The binder in this study covers a patch of Aa-Pri1, an aegerolysin from Sparassis. The patch is made mostly of loops: the protein's N-terminal end, a loop rich in small and polar residues, and a tyrosine-valine stretch, with a tryptophan and a glutamate on neighboring strands. It therefore offers greasy and aromatic surface, exposed backbone and one useful negative charge. The binder is an antibody Fv, and residues are numbered sequentially along each chain. Structures and binding effects alike come from a structure prediction model's scoring of the interface; nothing here was measured.

Target, Aa-Pri1: MGYSQWVSITLQNSSGQDIQTANVNLPWGKFYADDNKGRDIPASSVVDQDVPAGDSFTVYSCGREDSPTGTEGSFDVVDASSGAVIRTISWHCPYVGDNTFKLLDSNDAWAVDTSGFSQHGALGQITVAFSQF

Starting binder, VH and VL: VH: EVQLQESGPSLVKPSQTLSLTCSVTGDSVADDVYSWIRKFPGNKLEYMGYIDDDGRTYYHPSLKSRISITRDTSKNQHYLQLSSVTTEDTATYYCANNGFEYWGEGTLVTVSA VL: DIVLTQSPATLSVTPGDSVSLSCRASQSVHKFFHWYQQKSHESPRLLIKYISELESGIPSRFSGSGSGTDFTLSINSVETEDFGMYFCQQFLTLPITFGGGTKLEIK

Co-folded model of the target and the binder:
Amino acid sequence: MGYSQWVSITLQNSSGQDIQTANVNLPWGKFYADDNKGRDIPASSVVDQDVPAGDSFTVYSCGREDSPTGTEGSFDVVDASSGAVIRTISWHCPYVGDNTFKLLDSNDAWAVDTSGFSQHGALGQITVAFSQF
Amino acid sequence: EVQLQESGPSLVKPSQTLSLTCSVTGDSVADDVYSWIRKFPGNKLEYMGYIDDDGRTYYHPSLKSRISITRDTSKNQHYLQLSSVTTEDTATYYCANNGFEYWGEGTLVTVSA
Amino acid sequence: DIVLTQSPATLSVTPGDSVSLSCRASQSVHKFFHWYQQKSHESPRLLIKYISELESGIPSRFSGSGSGTDFTLSINSVETEDFGMYFCQQFLTLPITFGGGTKLEIK
């Protein structure tokens, strides 16, 4: 049941600056290794991960096998040099109700595009592309 | 509109296997989680288990040795089998979708010699 | 298993009365808590999701409140169609469990 609520979030860094994940929260669900929802990874494998200029990094989350609570979480994407928050990414893939995926816009120096959101079922594969003005 | 309908025998003898079908219309069995719930005389509800969109199952620990939940996606149906029944398995049996927004009408199964 | 205890078991009222039904969980269920209505000869009907969110088509006289372990279903000005059984449900952990029910009946 819980593996049916999932999201994959690919951070594409299309800028000249390094970006980094920060401030990871996962009140419900778990993070998992690529292609293996049975292989849990800790939040420490998701937080403080560098995404160099031109590179990508993917965060995977799903519901837990023994709990019909889905996955709900957030993390910041920051400018690695300054620590300034570019966006906060927030998601909810619930057992009951519609999916949500949000970017909190906190930095006008960055253009950020999102694609791949699914309102029903699994959130699916989402790409978040970062570039600078 | 999603509709669920249980079908199967209303009378089963002790030690036999209870077999029920849940027929789904207006949604695909392959796309959702479906559960079986029963209501005993005296209004006690018991969650029995589920089958999910990947065909994975969960069974209540008290039933794990006797229960099987399966599906046929081409017929848009899922099934409950409960083996070795006793009179204590007399109940109204319901199927429901993910989140329990939709329930079948329920079918009373009496286990009696 | 998480045990849900509903009280009272039976509540006898006159149409137009306002009532509250209680459900207490043996441990915190956070927001993963629903209320169901079941009228005579009908299947259960999802009434309130996630403690306080009315399901589509449910009259506004129904409301839910509470948190953690203590939950309340309120009906403002009971109508004749409201008589029946009310069940609480937790779905934080498997197995999903239900309360023993409260019967709302006409006085």
């Amino acid at each position: 049941m819980g593996y049916s609520q999932w999201v994959s979030i690919t951070l594409q860094n299309s800028s000249g600056q390094d970006i980094q994940t920060a401030n990871v929260n996962l009140p419900w669900g778990k993070f998992y290794a690529d292609d293996n929802k049975g292989r849990d990874i800790p939040a420490s494998s998701v937080v403080d991960q560098d995404v160099p200029a031109g590179d990508s990094f993917t965060v995977y989350s799903c519901g837990r096998e023994d709990s019909p609570t889905g996955t709900e979480g957030s993390f910041d994407v920051v400018d690695a040099s300054s620590g300034a928050v570019i966006r906060t990414i927030s998601w909810h893939c619930p057992y009951v109700g519609d999916n949500t995926f949000k970017l909190l816009d906190s930095n006008d120096a960055w253009a950020v595009d999102t694609s791949g959101f699914s309102q029903h079922g699994a959130l699916g594969q989402i790409t978040v592309a970062f570039s600078q003005f | 509109e999603v509709q669920l309908q249980e079908s199967g025998p209303s009378l089963v003898k002790p030690s036999q296997t209870l077999s029920l079908t849940c027929s789904v219309t207006g949604d695909s069995v392959a796309d959702d989680v479906y559960s079986w719930i029963r209501k005993f005389p005296g209004n006690k509800l018991e969650y029995m288990g589920y089958i999910d969109d990947d065909g994975r199952t969960y069974y209540h620990p008290s039933l794990k040795s006797r229960i099987s939940i399966t599906r046929d996606t081409s017929k848009n149906q899922h099934y409950l089998q409960l083996s070795s029944v006793t009179t204590e398995d007399t109940a109204t049996y319901y199927c429901a979708n993910n989140g329990f927004e939709y329930w079948g009408e329920g079918t009373l199964v009496t286990v009696s010699a | 298993d998480i045990v849900l205890t509903q009280s009272p078991a039976t509540l006898s009222v006159t149409p137009g009365d306002s009532v509250s039904l209680s459900c207490r969980a043996s441990q915190s269920v956070h927001k993963f808590f629903h209320w169901y209505q079941q009228k005579s000869h009908e299947s259960p009907r999802l009434l309130i999701k996630y403690i306080s969110e009315l399901e589509s088509g449910i009259p506004s006289r129904f409301s839910g409140s509470g948190s953690g372990t203590d939950f309340t279903l309120s009906i403002n000005s009971v109508e004749t169609e409201d008589f029946g059984m009310y069940f609480c449900q937790q779905f934080l952990t498997l197995p999903i469990t239900f309360g023993g029910g409260t019967k709302l009946e006409i006085k």

In the starting model, VL does much of the work. Its Lys31 forms a salt bridge with target Glu72, while His30, Phe32 and Leu92 pack on target Trp28. VL Tyr50 holds target Val96 by packing and by a hydrogen bond to its backbone, and Phe91, Leu94 and Ile96 cover target Pro68. VH adds Asn98, which meets target Tyr95, and Val33 and Tyr50, which pack on target Met1. Each mutant below is built on the incumbent, the best design so far.

### Mutant 1: N98F (VH) / F91A (VL) / L94F (VL)

This mutant is favored by the calculation and becomes the incumbent. In CDR-H3, Asn98 had packed on target Tyr95 and hydrogen-bonded to its backbone; Phe98 gives up that bond but packs on both Pro68 and Tyr95. In CDR-L3, Phe91 had packed on the same two target residues, and Ala91 makes only slight contact there. Phe94 keeps Leu94's packing on target Asp66 and Pro68 and adds Ser67. The gain comes despite lost VH contacts with target Met1, Tyr3 and Ser4. Perhaps larger aromatic side chains at VH 98 and VL 94 suit this partly greasy surface, but the three changes are not separated.

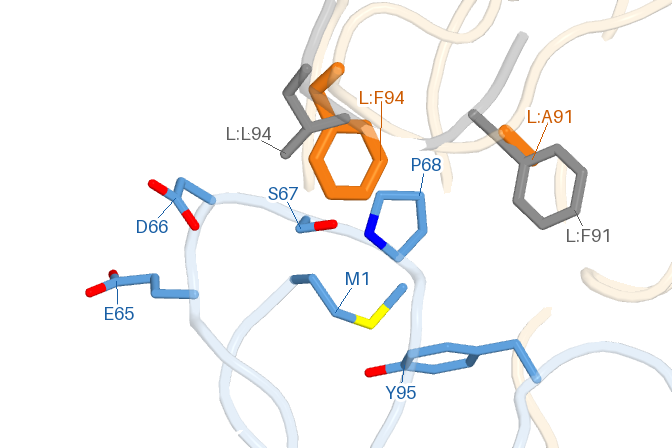
N98F, F91A and L94F: the VL changes F91A and L94F are shown in close-up, with old side chains gray, new ones orange, and target residues including Asp66, Ser67, Pro68 and Tyr95 blue. These views use one predicted model apiece and draw its polar contacts as dashes; some don't hold up in repeat predictions, and the text doesn't count them.

### Mutant 2: E101D (VH) / F32L (VL)

The pair is predicted to be deleterious, so the incumbent stays. VH Glu101, in CDR-H3, grazes target Val96 and Gly97; the shorter Asp101 has no lasting contact. VL Phe32, in CDR-L1, packs on target Trp28 and Thr69, and Leu32 still reaches both. One possible reason is that leucine lacks the aromatic ring that phenylalanine offers to a tryptophan, though E101D may share the blame.

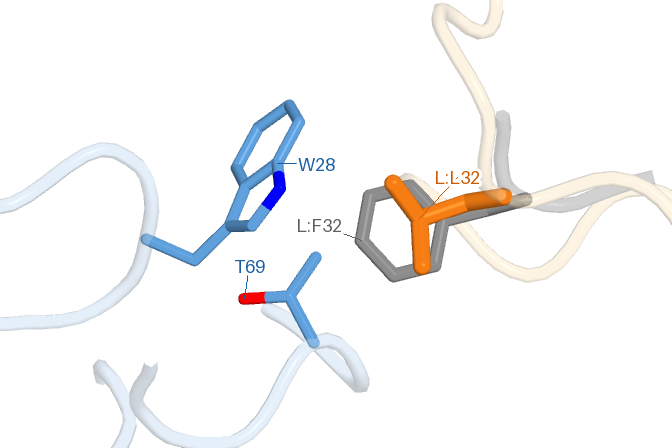
F32L in VL, drawn with target Trp28 and Thr69.

### Mutant 3: D52Y (VH) / F98R (VH) / F32L (VL)

Against the incumbent, this triple change underperforms in silico by a wide margin, and it is dropped. The incumbent's Phe98 packs on target Pro68 and Tyr95, its VL Phe32 on Trp28 and Thr69, while VH Asp52 in CDR-H2 only brushes Met1. The model finds no trustworthy placement for the mutant, so its new contacts cannot be read. Putting a charged arginine where a phenylalanine met greasy surface is a plausible problem, but the result belongs to all three changes.

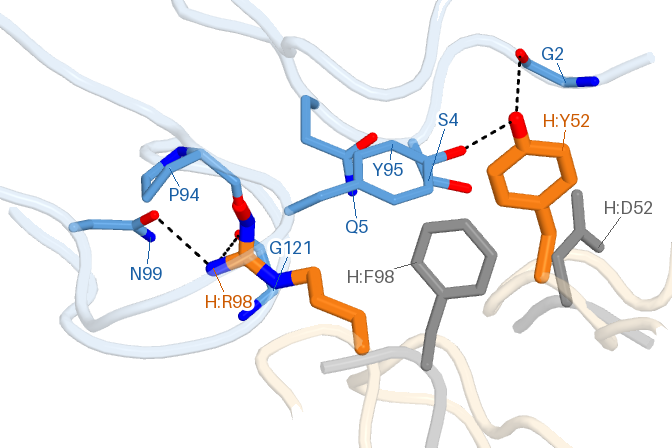
F98R and D52Y in VH, drawn with target residues including Ser4, Gln5 and Tyr95.

### Mutant 4: G55A (VH) / F98M (VH) / T93L (VL)

This mutant is expected to be a stronger binder than the incumbent and replaces it. Met98 still packs on target Tyr95 but loses Phe98's contact with Pro68. VH residue 55, in CDR-H2, has no steady contact before or after. VL residue 93, in CDR-L3, touches target Asp66 and Pro68 only lightly in both forms. Next to it, VL Phe94 gains a backbone-to-backbone hydrogen bond with target Asp66. Met98 remains hydrophobic, which fits its neighbor, but these contacts do not clearly explain the gain.

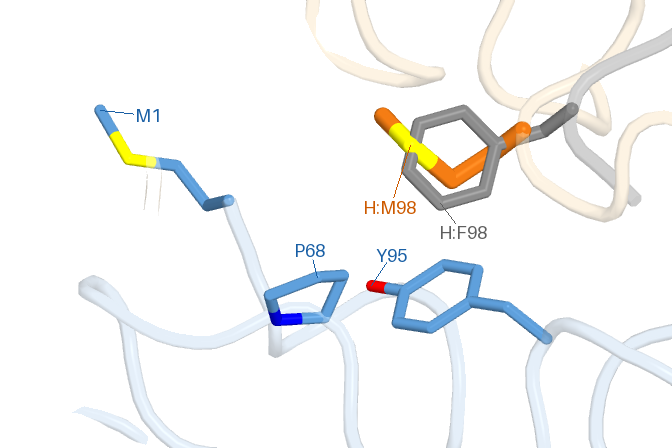
F98M in VH, drawn with target Met1, Pro68 and Tyr95.

### Mutant 5: D53A (VH) / F32L (VL)

Here the prediction is damaging, and the incumbent is kept. VH Asp53, in CDR-H2, sits at the edge of target Ser4, and Ala53 makes the same faint contact without a charged, polar group. VL Leu32 again packs on target Trp28 and Thr69, as Phe32 does. The listed contacts barely change, so they do not explain the loss; a missing aromatic ring or a missing polar group could each contribute.

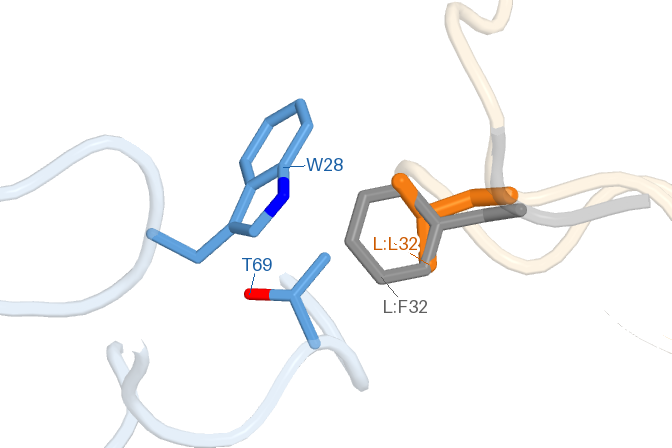
F32L in VL, drawn with target Trp28 and Thr69.

### Mutant 6: L93I (VL) / F94Y (VL)

The two changes are predicted to be neutral together, and the incumbent is retained. Ile93 touches target Asp66 and Pro68 as lightly as Leu93 did. Tyr94 keeps Phe94's packing on target Asp66, Ser67 and Pro68, although the backbone-to-backbone hydrogen bond with Asp66 is gone. Both side chains at 94 are large and aromatic, which may be why so little changes.

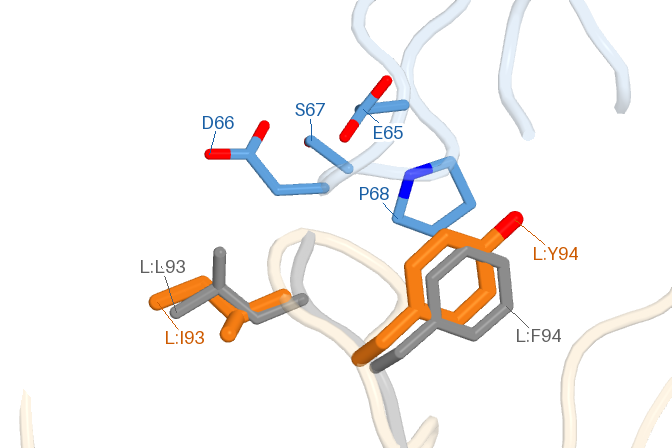
F94Y and L93I in VL, drawn with target Glu65, Asp66, Ser67 and Pro68.

### Mutant 7: K31L (VL) / Y50W (VL) / L93H (VL)

This combination is disfavored by the calculation and is not carried forward. In CDR-L1, Lys31 had formed a salt bridge with target Glu72; Leu31 has no steady contact. In CDR-L2, Tyr50 had packed on target Val96 and hydrogen-bonded to its backbone. Trp50 spreads over target His92, Pro94 and Val96 but loses that bond. His93 retains only a light touch on target Pro68, and Phe94's backbone bond with Asp66 disappears. An uncharged leucine cannot pair with glutamate, a likely part of the cost.

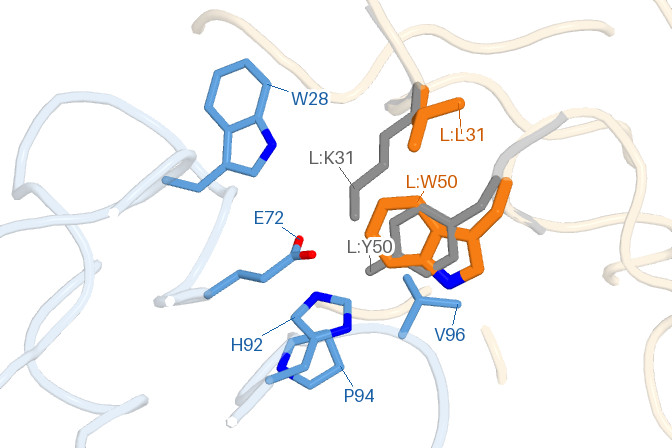
Y50W and K31L in VL, drawn with target residues including Glu72, Pro94 and Val96.

### Mutant 8: Y50R (VH) / F32V (VL) / L92I (VL)

The mutant is expected to be a far weaker binder than the incumbent, which remains in place. VH Tyr50, in CDR-H2, had packed on target Met1 and hydrogen-bonded to its backbone. VL Phe32 had packed on target Trp28 and Thr69, and VL Leu92, in CDR-L3, on Trp28, with its own backbone bonded to Ser67. No reliable placement emerges for the new side chains, so the contacts cannot show which change does the harm.

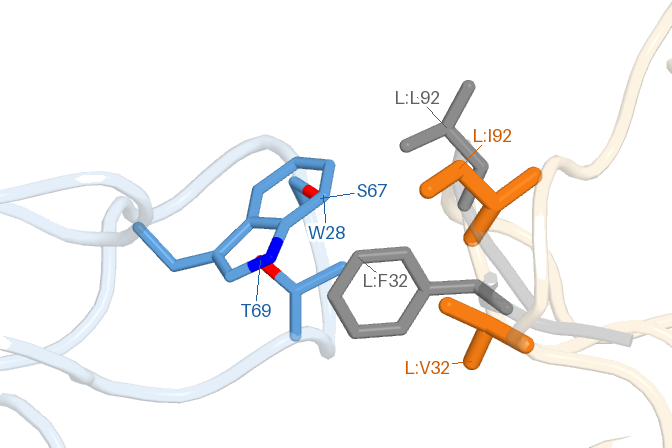
L92I and F32V in VL, drawn with target Trp28, Ser67 and Thr69.

### Mutant 9: H34Y (VL) / L92M (VL) / F94S (VL)

Together these changes underperform in silico, and the incumbent stands. Tyr34, in CDR-L1, packs on target Val96 as His34 did. Met92 still packs on target Trp28 but loses the backbone bond to Ser67. Ser94 swaps Phe94's broad packing for a hydrogen bond to the backbone of target Asp66. The whole pose shifts: VH Tyr47 now bonds to target Tyr95 and VH Asp52 to Ser4, while VL Lys49 and Tyr50 stop packing on Val96. Serine is small and polar, so it probably cannot replace phenylalanine's hydrophobic cover.

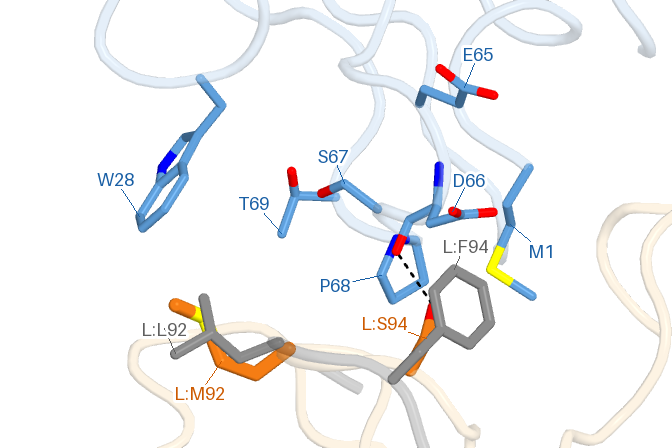
F94S and L92M in VL, drawn with target residues including Trp28, Asp66, Ser67 and Pro68.

### Mutant 10: L92G (VL) / F94S (VL)

This pair is predicted to be strongly deleterious, and the incumbent is unchanged. Gly92 loses Leu92's packing on target Trp28 and its backbone bond to Ser67, keeping only slight contacts nearby. Ser94 now packs on target Met1 instead of the surface around Pro68. The pose moves again, bringing VH Asp32 to target His120 and Gly121 and VH Asp52 to Ser4, while VL Lys49 and Tyr50 leave Val96. Two hydrophobic side chains are removed at once, which likely strips away useful packing.

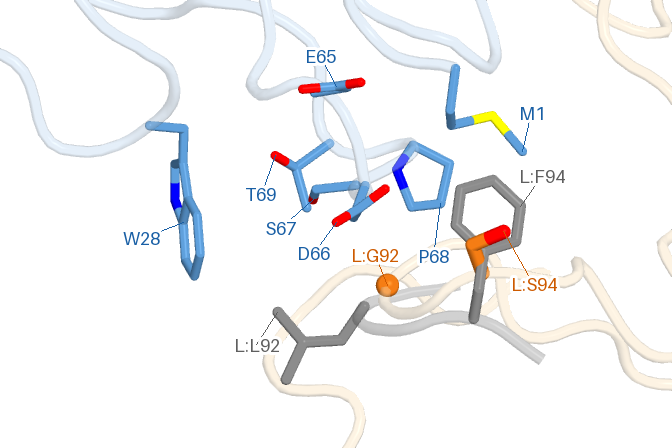
F94S and L92G in VL, drawn with target residues including Trp28, Asp66, Ser67 and Pro68.

### Mutant 11: V33F (VH)

This lone change outperforms the incumbent in silico and is carried forward. In CDR-H1, Val33 had only grazed target Ser4 and Tyr95; Phe33 packs on Ser4, Gln5, Tyr95 and Gly121. Nearby, VH Asp32 now packs on target His120, and VH Tyr50 trades its packing on Met1 for packing and a hydrogen bond at Ser4. VL Lys49 loses its contact with Val96. With nothing else altered, the predicted gain belongs to V33F, probably because the larger side chain covers more of the target.

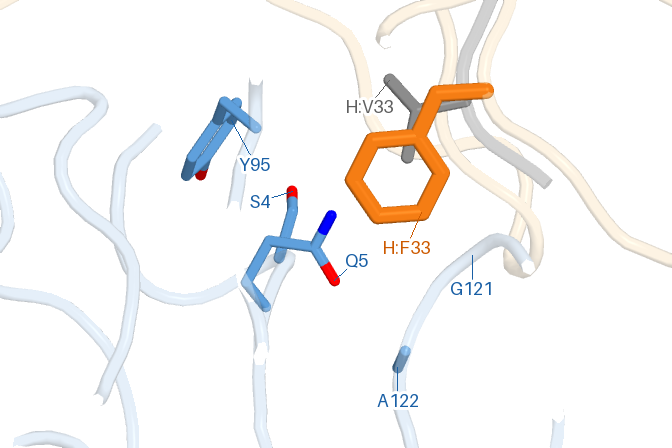
V33F in VH, with the old binder laid onto the new pose and target Ser4, Gln5, Tyr95, Gly121 and Ala122 drawn.

### Mutant 12: Y50M (VH) / Y50T (VL) / F94V (VL)

The triple change is predicted to be severely damaging, so the incumbent holds. VH Tyr50 had hydrogen-bonded to target Ser4, Tyr95 and the backbone of Met1; Met50 only packs on Met1. VL Tyr50 had held target Val96, and Thr50 has no steady contact. Val94 packs on target Met1 and Pro68 but loses Phe94's contacts with Gly2, Asp66, Ser67 and Tyr95. Methionine's side chain cannot form tyrosine's hydroxyl hydrogen bonds, one likely cost among several.

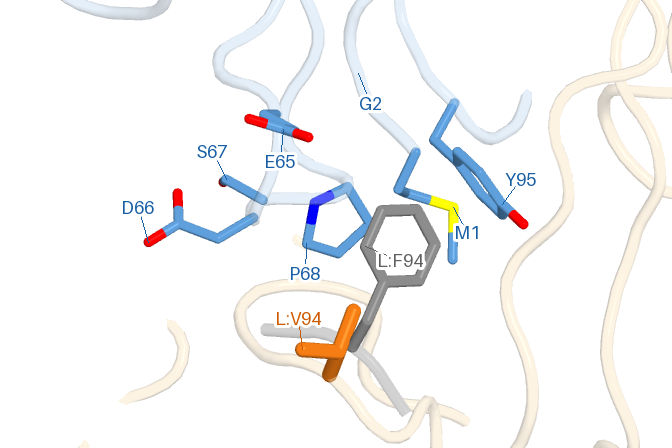
F94V in VL, drawn with target residues including Met1, Asp66, Ser67 and Pro68.

### Mutant 13: D52S (VH) / Y50N (VL) / A91Y (VL)

Judged against the incumbent, this mutant is heavily disfavored by the calculation and is set aside. VH Asp52 had packed on and hydrogen-bonded to target Ser4; Ser52 has no steady contact, though VH Asp53 picks up a bond to Ser4. VL Asn50 loses Tyr50's hold on target Val96. Tyr91 gains packing on target Pro68, but VH Phe33 loses Gln5 and Gly121, and VH Asp32 loses His120. Asparagine has no aromatic ring to cover Val96, which may account for part of the loss.

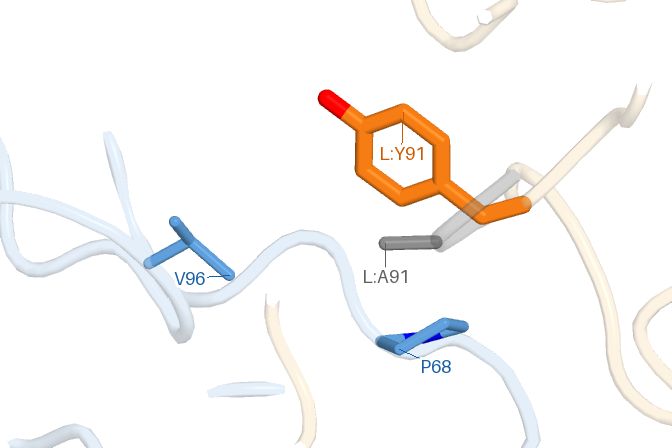
A91Y in VL, drawn with target Pro68 and Val96.

### Mutant 14: M98F (VH) / L92K (VL)

The pair is predicted to be advantageous and becomes the incumbent. Phe98 packs on target Gln5, Pro68 and Tyr95, where Met98 had reached only Tyr95. Lys92 keeps Leu92's packing on target Trp28 and its backbone bond to Ser67. VH Glu101 and VL Lys49 now pack on Val96, and VL His34 on Tyr95, while VH Tyr50 gives up Tyr95. Phenylalanine's broader hydrophobic contact may help, but the lysine could matter too.

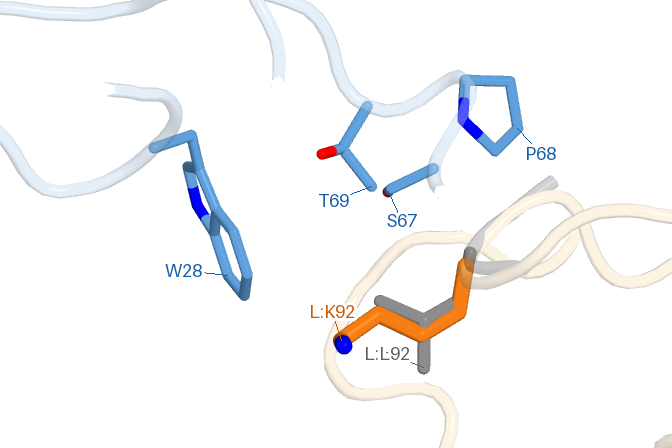
L92K in VL, drawn with target Trp28, Ser67, Pro68 and Thr69.

### Mutant 15: F33V (VH) / F98N (VH) / F94L (VL)

These changes make a mutant expected to bind far more weakly than the incumbent, which is kept. Val33 only grazes target Ser4 and Gln5, losing Phe33's packing on Ser4 and Gly121. Asn98 recovers a bond to the backbone of target Tyr95 but no longer covers Gln5 or Pro68. Leu94 packs on target Met1 and Asp66, without Phe94's contacts at Ser67 and Pro68 or its backbone bond. All three positions lose an aromatic side chain, which plausibly reduces hydrophobic cover.

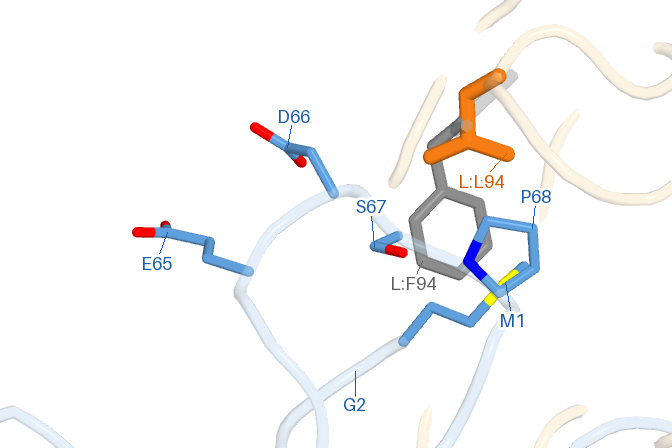
F94L in VL, drawn with target residues including Met1, Asp66, Ser67 and Pro68.

### The final design

The overall best is the incumbent set by mutant 14, predicted to be a far stronger binder than the starting design. It carries V33F, G55A and N98F in VH, and F91A, L92K, T93L and L94F in VL.

Final binder, VH and VL: VH: EVQLQESGPSLVKPSQTLSLTCSVTGDSVADDFYSWIRKFPGNKLEYMGYIDDDARTYYHPSLKSRISITRDTSKNQHYLQLSSVTTEDTATYYCANFGFEYWGEGTLVTVSA VL: DIVLTQSPATLSVTPGDSVSLSCRASQSVHKFFHWYQQKSHESPRLLIKYISELESGIPSRFSGSGSGTDFTLSINSVETEDFGMYFCQQAKLFPITFGGGTKLEIK

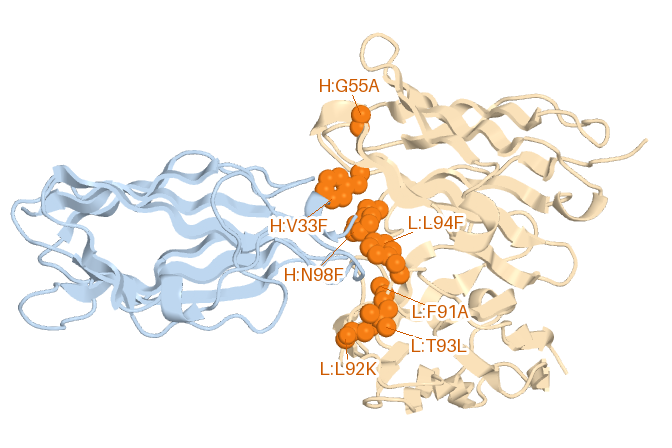
The whole final complex, with the target pale blue, the binder pale orange, and the side chains that differ from the start as orange spheres.

### What this target wants from a binder

The predictions favor aromatic cover over the target's N-terminal end and the loops around Pro68 and Tyr95. VH 33 gives the clearest lesson: phenylalanine beats valine when changed alone. VL 94 also appears to want a large aromatic side chain. Phenylalanine and tyrosine rank alike there, while mutants with serine, valine or leucine all lose, always alongside other changes. At VH 98, hydrophobic phenylalanine or methionine appears in every improved design; which is better remains unsettled, and arginine and asparagine appear only in losing mutants.

Other positions seem best left alone, though none was tested by itself. VL Phe32 faces Trp28, and every mutant replacing it loses. VL Tyr50 grips Val96, and tryptophan, threonine and asparagine all accompany losses. VH Tyr50 and Asp52 supply polar contacts at the N-terminal end, and VL Lys31 offers the positive charge that Glu72 can pair with. At VL 92, a long side chain that packs on Trp28 while the backbone keeps its bond to Ser67 looks useful: lysine is accepted, whereas isoleucine, methionine and glycine occur in losing mutants.

The predictions therefore advise against trimming aromatic contacts, removing the charge opposite Glu72, or giving up VL Tyr50's hold on Val96. They also warn that a new contact, such as VL Tyr91 on Pro68, need not make up for those lost elsewhere.